The starting design is a 65-residue minibinder that sets two helices against methylated-DNA--protein-cysteine methyltransferase from Alphaproteobacteria. Every structure and every effect on binding described here is computed, not measured.

Target sequence: MTATALLSRQRVMASPLGPIQLTEEEGRLTRLSWGGEEHSRIDPGAESSALLEQAEAQLDEYFRGHRPAFDLPLAPRGTAFQQKVWDAMSRIPYGETWSYAALARRVDSVARAVGQACGANPIPIIIPCHRVLAENGALVGFSAVGGTESKSFLLELEGARPLRLL

Starting design: MSEYRREYLRFLRIMRRIRRPVRRIYFRYFGDDDDDDDDDLDEAFEKFFRRVKLFFWILMVRLDR

In silico complex, binder last:
Amino acid sequence: MTATALLSRQRVMASPLGPIQLTEEEGRLTRLSWGGEEHSRIDPGAESSALLEQAEAQLDEYFRGHRPAFDLPLAPRGTAFQQKVWDAMSRIPYGETWSYAALARRVDSVARAVGQACGANPIPIIIPCHRVLAENGALVGFSAVGGTESKSFLLELEGARPLRLL
Amino acid sequence: MSEYRREYLRFLRIMRRIRRPVRRIYFRYFGDDDDDDDDDLDEAFEKFFRRVKLFFWILMVRLDR
Repeated sequence: MTATALLSRQRVMASPLGPIQLTEEEGRLTRLSWGGEEHSRIDPGAESSALLEQAEAQLDEYFRGHRPAFDLPLAPRGTAFQQKVWDAMSRIPYGETWSYAALARRVDSVARAVGQACGANPIPIIIPCHRVLAENGALVGFSAVGGTESKSFLLELEGARPLRLL
Repeated sequence: MSEYRREYLRFLRIMRRIRRPVRRIYFRYFGDDDDDDDDDLDEAFEKFFRRVKLFFWILMVRLDR
């Protein structure tokens, strides 16, 4: 009954937003979370994973501004509605943004319900919840440390918003 | 991977080197010796310096093109 829990693999990588922890289950990426310490995760069960190495390499390229799209097998856990929203978000092109209302129309829903699903995104950056804005262009919510500052950083990196010091 | 990590570590080393002088200037203009708690000023500086780091990261990326 509990053998499935032993198939999870994790990897921590550095990023401009701080440490990122990547989680794989059964050959598919299931979570991107914030935090973790690279040198403190000396775990015998944290074996090398070709998928996690591939995910780290693609994220490295993304943060260098050289990757507009990810090519990784994903299995984000969620309700059917959440997965529908996350799939629609994944179609937002690099360097572009959609409003919550526009995203809601694509999944036959309303902005409030879609916003809640965006906030529940288990694989931020790769599933681009940072590319969804309020109708007036305001930054609303983001799961990373720094919240809207991190969302603004990702948009600035992609060229979707102007680079600003302050 | 190894080139990205090397570039990132170099960037962090540069930012670490300038952090102390930038912090000293920041505290001189915003950290009067009055009724404040240093914890609030430290937190404000850390948010400010994080923005500086993120800005220069993007600038570095664009100059490397």

On the binder's first helix, Y4 rests against target D60 and R64, and E7 forms a salt bridge with that arginine. Y8 covers target A14 and S15, hydrogen bonding to the S15 backbone.

The second helix supplies most of the nonpolar contact. Its L54, W57, I58 and V61 spread over a patch that includes target P16, L17, F63, F153 and L157, while F48 and F55 meet the target's tail, L163 to L166. Around them, binder R50 and R51 pair with target E149, binder R62 hydrogen bonds to the backbone of target E156, and binder D64 pairs with target R64. Each candidate is made from the best design so far, the template, and compared with it.

The first candidate combines Y4H, L54I and F55Y, and the predicted outcome is a large loss in engagement of the target. No reliable placement emerges, so the new contacts are unknown. The changes shrink the ring beside target D60 and R64, reshape the side chain on target F153, and add a hydroxyl near the tail's leucines. Any of these could be responsible.

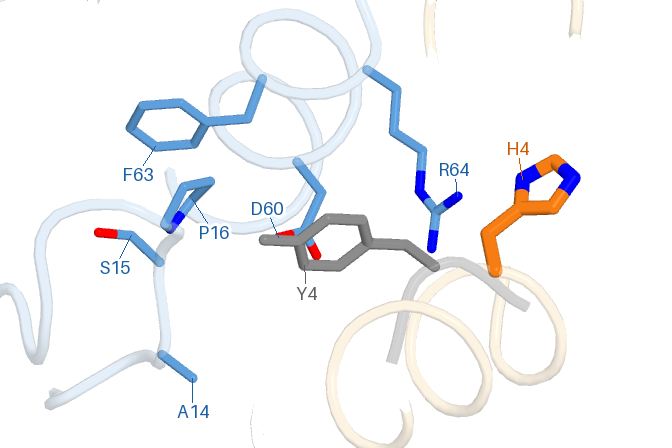
Y4H near target D60, F63 and R64, with the old side chain in gray, the new one in orange and target residues in blue. In every panel, a dashed line is a polar contact in that particular model; the text counts only contacts that most of the models share.

Swapping in R5P, L54I and D64N is predicted to leave a much weaker binder. I54 keeps target F153 but gives up P16 and L17, and the neutral N64 loses the salt bridge to target R64. P5 reaches target D60, though proline lacks a backbone NH and may strain the first helix.

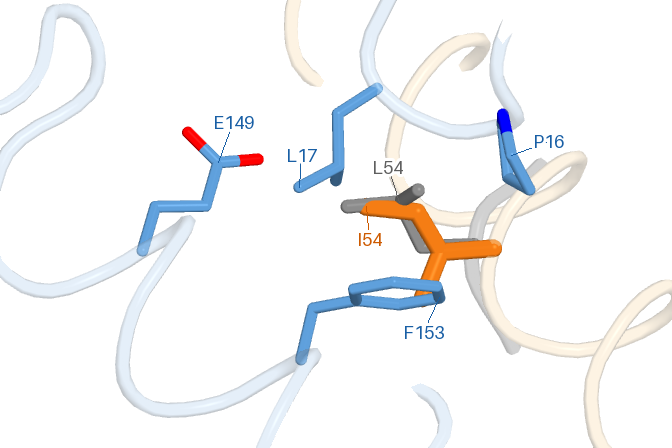
L54I beside target P16, L17, E149 and F153.

For L54S, F55H and I58T, the computed verdict is strongly unfavorable. The binder cannot be positioned with any certainty. Three nonpolar side chains that covered target L17, F153, L157 and the tail become smaller and more polar, which probably leaves too little to bury against that surface.

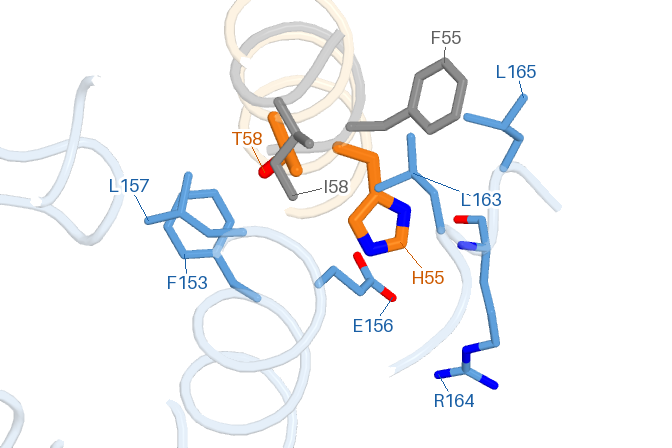
I58T and F55H with target F153, L157, L163 and L165.

Against the template, E7L with I58N and R65Q likely loses on predicted binding, by a wide margin. I58 touched target F153, E156, L157 and L163, whereas N58 holds none of them, suggesting that an amide suits this greasy site poorly. L7 drops the salt bridge to target R64, Q65 only grazes target R64 and H66, and the binder settles in a different position.

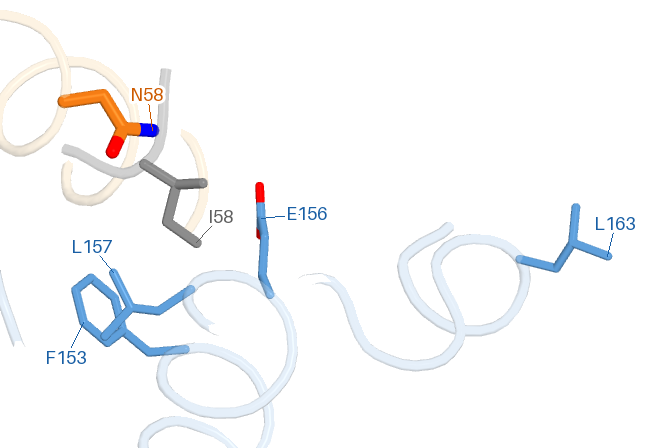
I58N among target F153, E156, L157 and L163.

The modelled outcome of Y4L, R5V and L54I is a steep loss. V5 finds target A14 and S15, but L4 hardly reaches target R64, and the binder moves. I54 again leaves target P16 and L17, now facing S152, F153 and E156. Isoleucine branches closer to the backbone than leucine does, and that shape may keep it from spanning the patch.

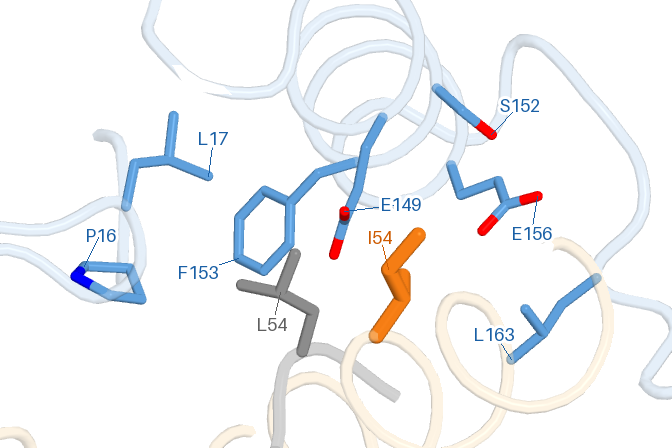
L54I with target P16, L17, S152, F153 and E156.

Introducing R5I, K47L and L59F is expected to give an about equally good binder. I5 settles on target A14 and S15 and L47 on target E149, while F59 finds no lasting partner. Elsewhere, binder Y4 leaves target D60 and binder E7 loses its salt bridge, so gains and losses may cancel. The template stays.

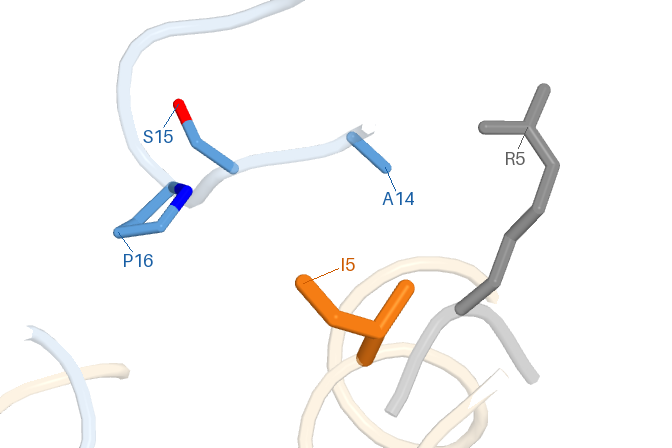
R5I near target A14, S15 and P16, with the old binder laid onto the new pose.

Looking at R51L, L59V and D64G, the predicted verdict is heavily unfavorable. The model offers no dependable arrangement of the pair. Two charges that formed salt bridges are gone, R51 with target E149 and D64 with target R64, and glycine may loosen the end of the helix. Their separate costs are unknown.

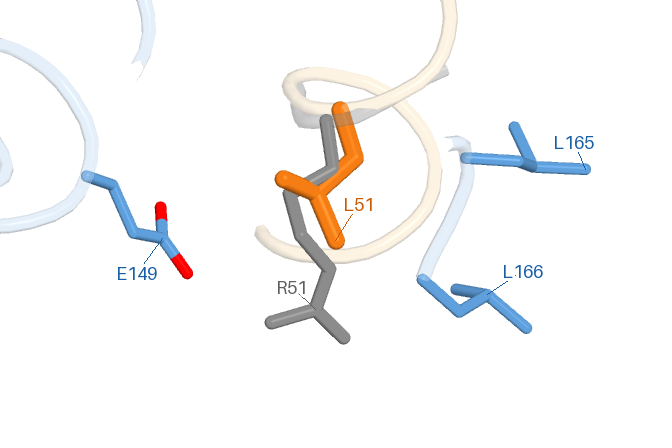
R51L near target E149, L165 and L166, with the candidate laid onto the earlier design's pose.

The candidate with L54F, I58M and R62L likely loses to the template on computed binding. F54 retains target L17 and F153 and trades P16 for E149 and S150. M58 keeps its nonpolar partners but misses target E156, and L62 cannot make arginine's hydrogen bond to that residue's backbone. Binder F55 also slips off target L163 and R164, so the cost may lie toward the tail.

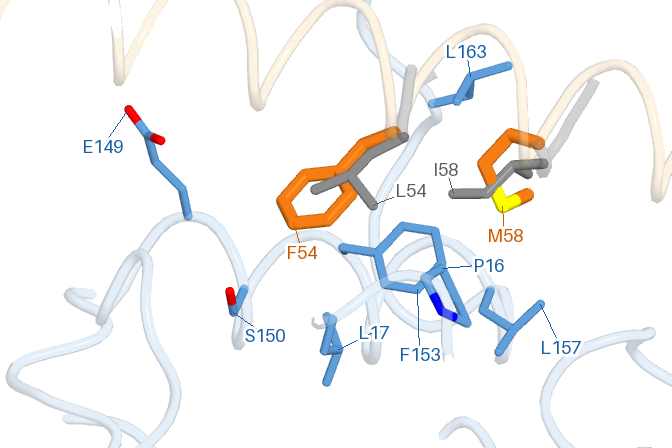
L54F and I58M with target L17, E149, S150, F153, L157 and L163.

R5K, R51L and F55E bring a predicted loss in engagement. K5 pairs with target E56 but sits near the like charge of target R11. L51 exchanges the bridge to target E149 for contact with the tail. E55 hydrogen bonds to the backbone of target R164 and L165, yet puts a negative charge near target E156. The new polar bonds may not repay these repulsions and the missing ring.

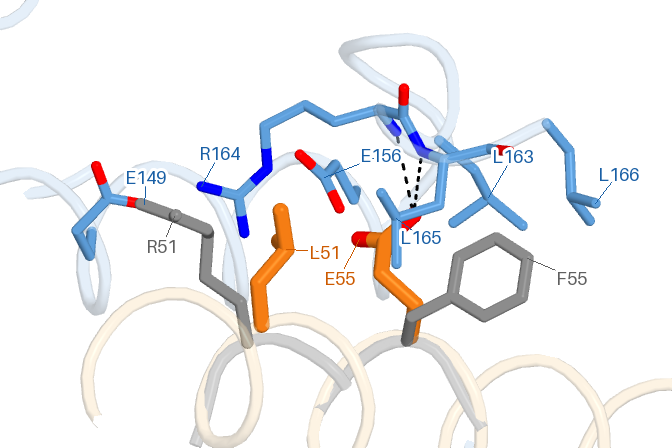
F55E and R51L beside target E149, E156, R164 and L165.

Swapping in E7H, Y8F and R51M should leave a weaker binder, according to the prediction. Neither H7 nor F8 holds on to the target, and binder Y4 lets go of target D60 and R64, so the first helix loses much of its footing. M51 touches target L166 instead of pairing with E149.

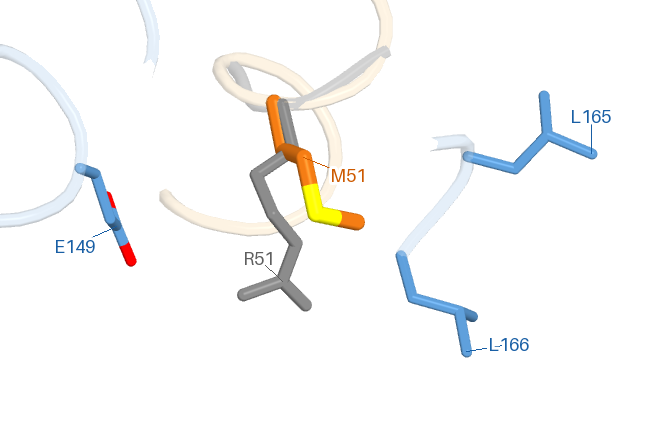
R51M with target E149, L165 and L166.

For Y4D, L54I and R62Y, the modelled verdict is unfavorable. D4 gains a hydrogen bond to target H66 but sits among the target's acidic D60 and E61, where repulsion is plausible. I54 touches only target F153. Y62 preserves the hydrogen bond to the target E156 backbone and adds contact with L163, making it the least obvious culprit.

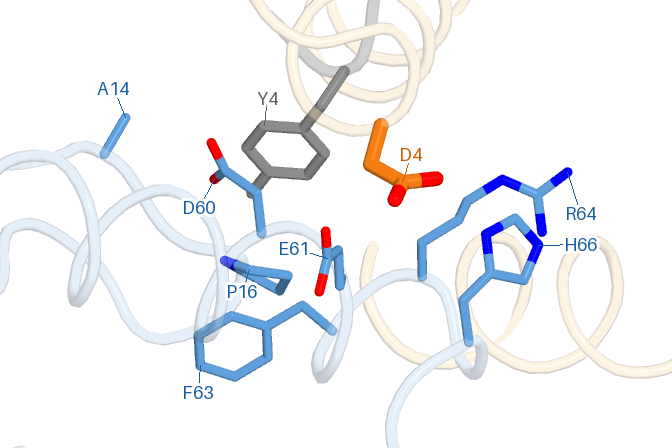
Y4D near target D60, E61, R64 and H66.

Set against the template, M1E with R51I and R62V likely loses badly on predicted binding. The resulting complex is too uncertain to read. M1 had no regular partner, but the two arginines bonded to target E149 and the E156 backbone. Isoleucine and valine can make neither bond, and both favor helices less than arginine does.

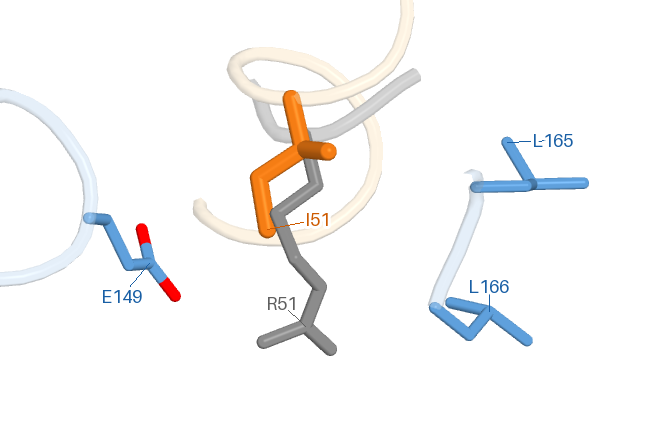
R51I near target E149, L165 and L166, with the candidate laid onto the earlier design's pose.

The computed outcome of E7D, I58T and L59N is a large loss. Again, no trustworthy placement appears. D7 shortens the acid that reached target R64, and N59 replaces a leucine that only brushed target L163. T58 puts a hydroxyl where isoleucine met target F153 and L157, fitting the inference that this site disfavors small polar groups.

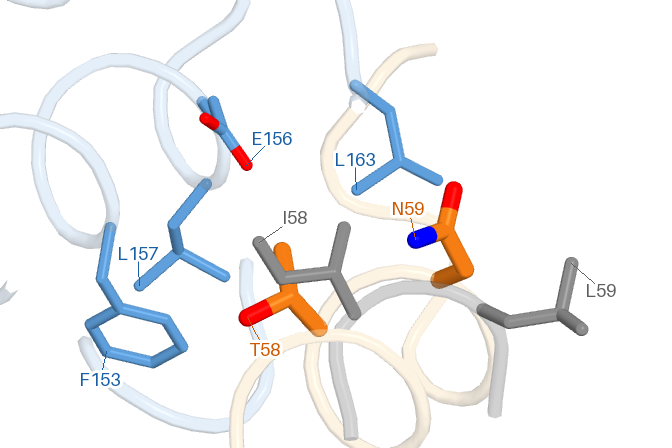
I58T and L59N near target F153, L157 and L163, with the candidate laid onto the earlier design's pose.

Putting in R50H, L54K and I58V is expected to weaken binding. H50 forfeits both the salt bridge to target E149 and the hydrogen bond to target S150. K54 brings a charge to the nonpolar patch and keeps only target F153. V58 still meets target F153, L157 and L163, so it appears to be the mildest change.

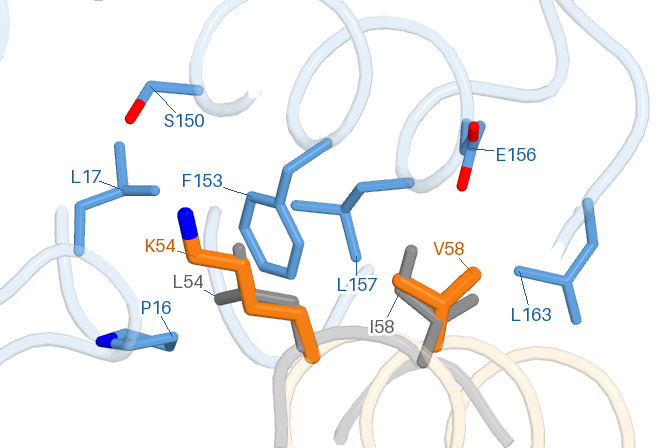
I58V and L54K with target P16, L17, F153, L157 and L163.

With Y4N, R50N and W57I, the predicted verdict is sharply unfavorable, and the binder's position is left unresolved. W57 lay against target P16, F63 and F153 while hydrogen bonding to the F63 backbone. Isoleucine offers neither the broad ring nor its NH. Still, the ring of Y4 and the charge of R50 vanish too, so the loss cannot be assigned to tryptophan alone.

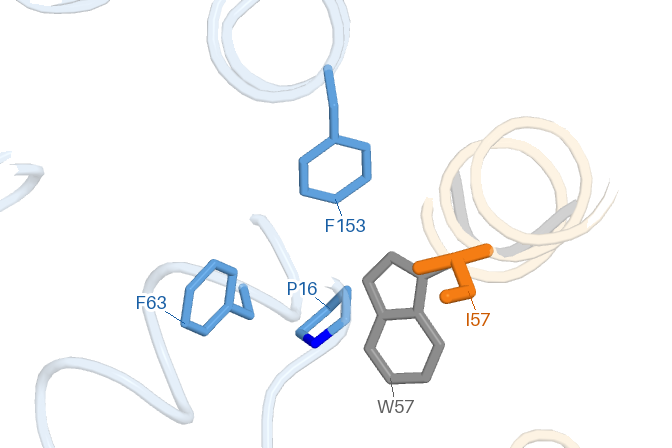
W57I beside target P16, F63 and F153.

Against the template, Y8L with K53Q and L54F likely wins on computed binding. L8 gives up tyrosine's hydrogen bond but covers target A14, S15 and P16. F54 spans target L17, E149 and F153, Q53 just brushes target P16, and binder Y4 gains target E61 and H66. F54 appeared earlier in a losing candidate, so its companions matter: this time I58 and R62 remain. A closer nonpolar fit is a plausible explanation, though no single change is isolated. All three are carried forward in a new template.

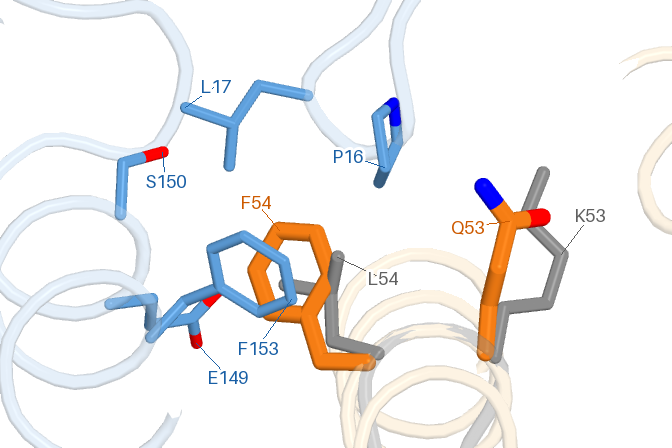
L54F and K53Q with target P16, L17, E149 and F153.

The predicted outcome of adding E7L, L12R and K47R is an improvement. L12 only skimmed target A14 and S15, whereas R12 reaches target E38 and forms a new salt bridge. L7 loses the bridge to target R64, but binder E3 takes it over, and R47 lies against target E149 as lysine did. Binder Y4 leaves target E61 and H66 for M13 and a hydrogen bond to the A14 backbone. Adding one charge pair while replacing another may explain the gain. This candidate becomes the template.

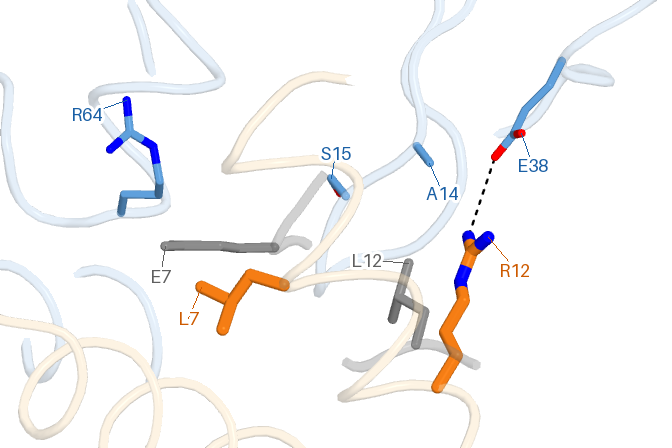
L12R and E7L near target A14, S15, E38 and R64.

Swapping in R5E, L9R and Y29V is predicted to leave binding about the same. None of the three original residues holds a lasting contact with the target, and neither does R9 or V29. E5 comes near the like charge of target E56 without an evident cost. The template is kept.

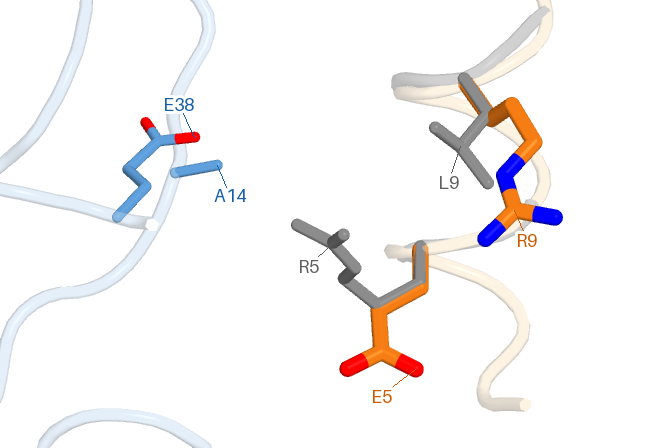
R5E and L9R with target A14 and E38.

The best design overall carries E7L, Y8L, L12R, K47R, K53Q and L54F. It is predicted to bind better than the start, with a confidently modelled interface.

Final design: MSEYRRLLLRFRRIMRRIRRPVRRIYFRYFGDDDDDDDDDLDEAFERFFRRVQFFFWILMVRLDR

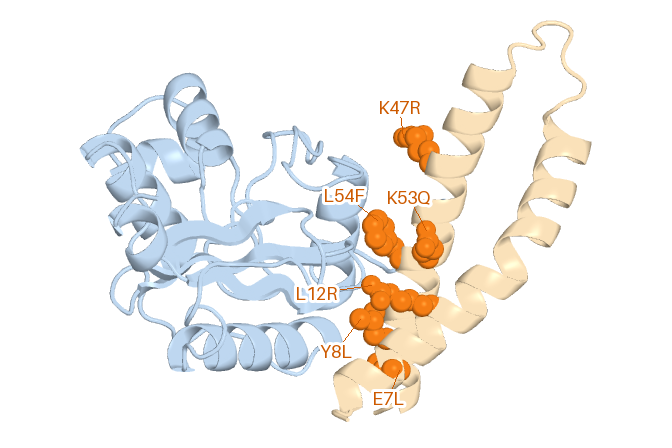
The whole final complex, with the target in pale blue, the binder in pale orange and side chains that differ from the start as orange spheres.

For this target, the predictions favor a broad nonpolar face on the binder's second helix. F54 covers target L17 and F153, W57 lies on target P16, F63 and F153 with a backbone hydrogen bond, and I58 fills the space by target F153, L157 and L163. F48 and F55 cover the tail. On the first helix, they favor tyrosine at 4 and accept a compact leucine at 8 against target A14 and S15.

Around that face, the favored design matches charges: binder R12 with target E38, binder R50 with target E149, and an acid, here binder E3, with target R64. Binder R62 supplies a hydrogen bond to the target E156 backbone. R51 is worth keeping too, since every candidate replacing it fares worse, although the final contacts do not explain why. Binder positions 5, 9 and 29 seem more tolerant.

The predictions argue against isoleucine or polar residues at binder position 54, small polar residues at 58, loss of the rings at 4, 55 and 57, and acids at 4 or 55, which face target glutamates. Because the changes come in groups, these preferences are inferences, best supported where a pattern recurs across candidates.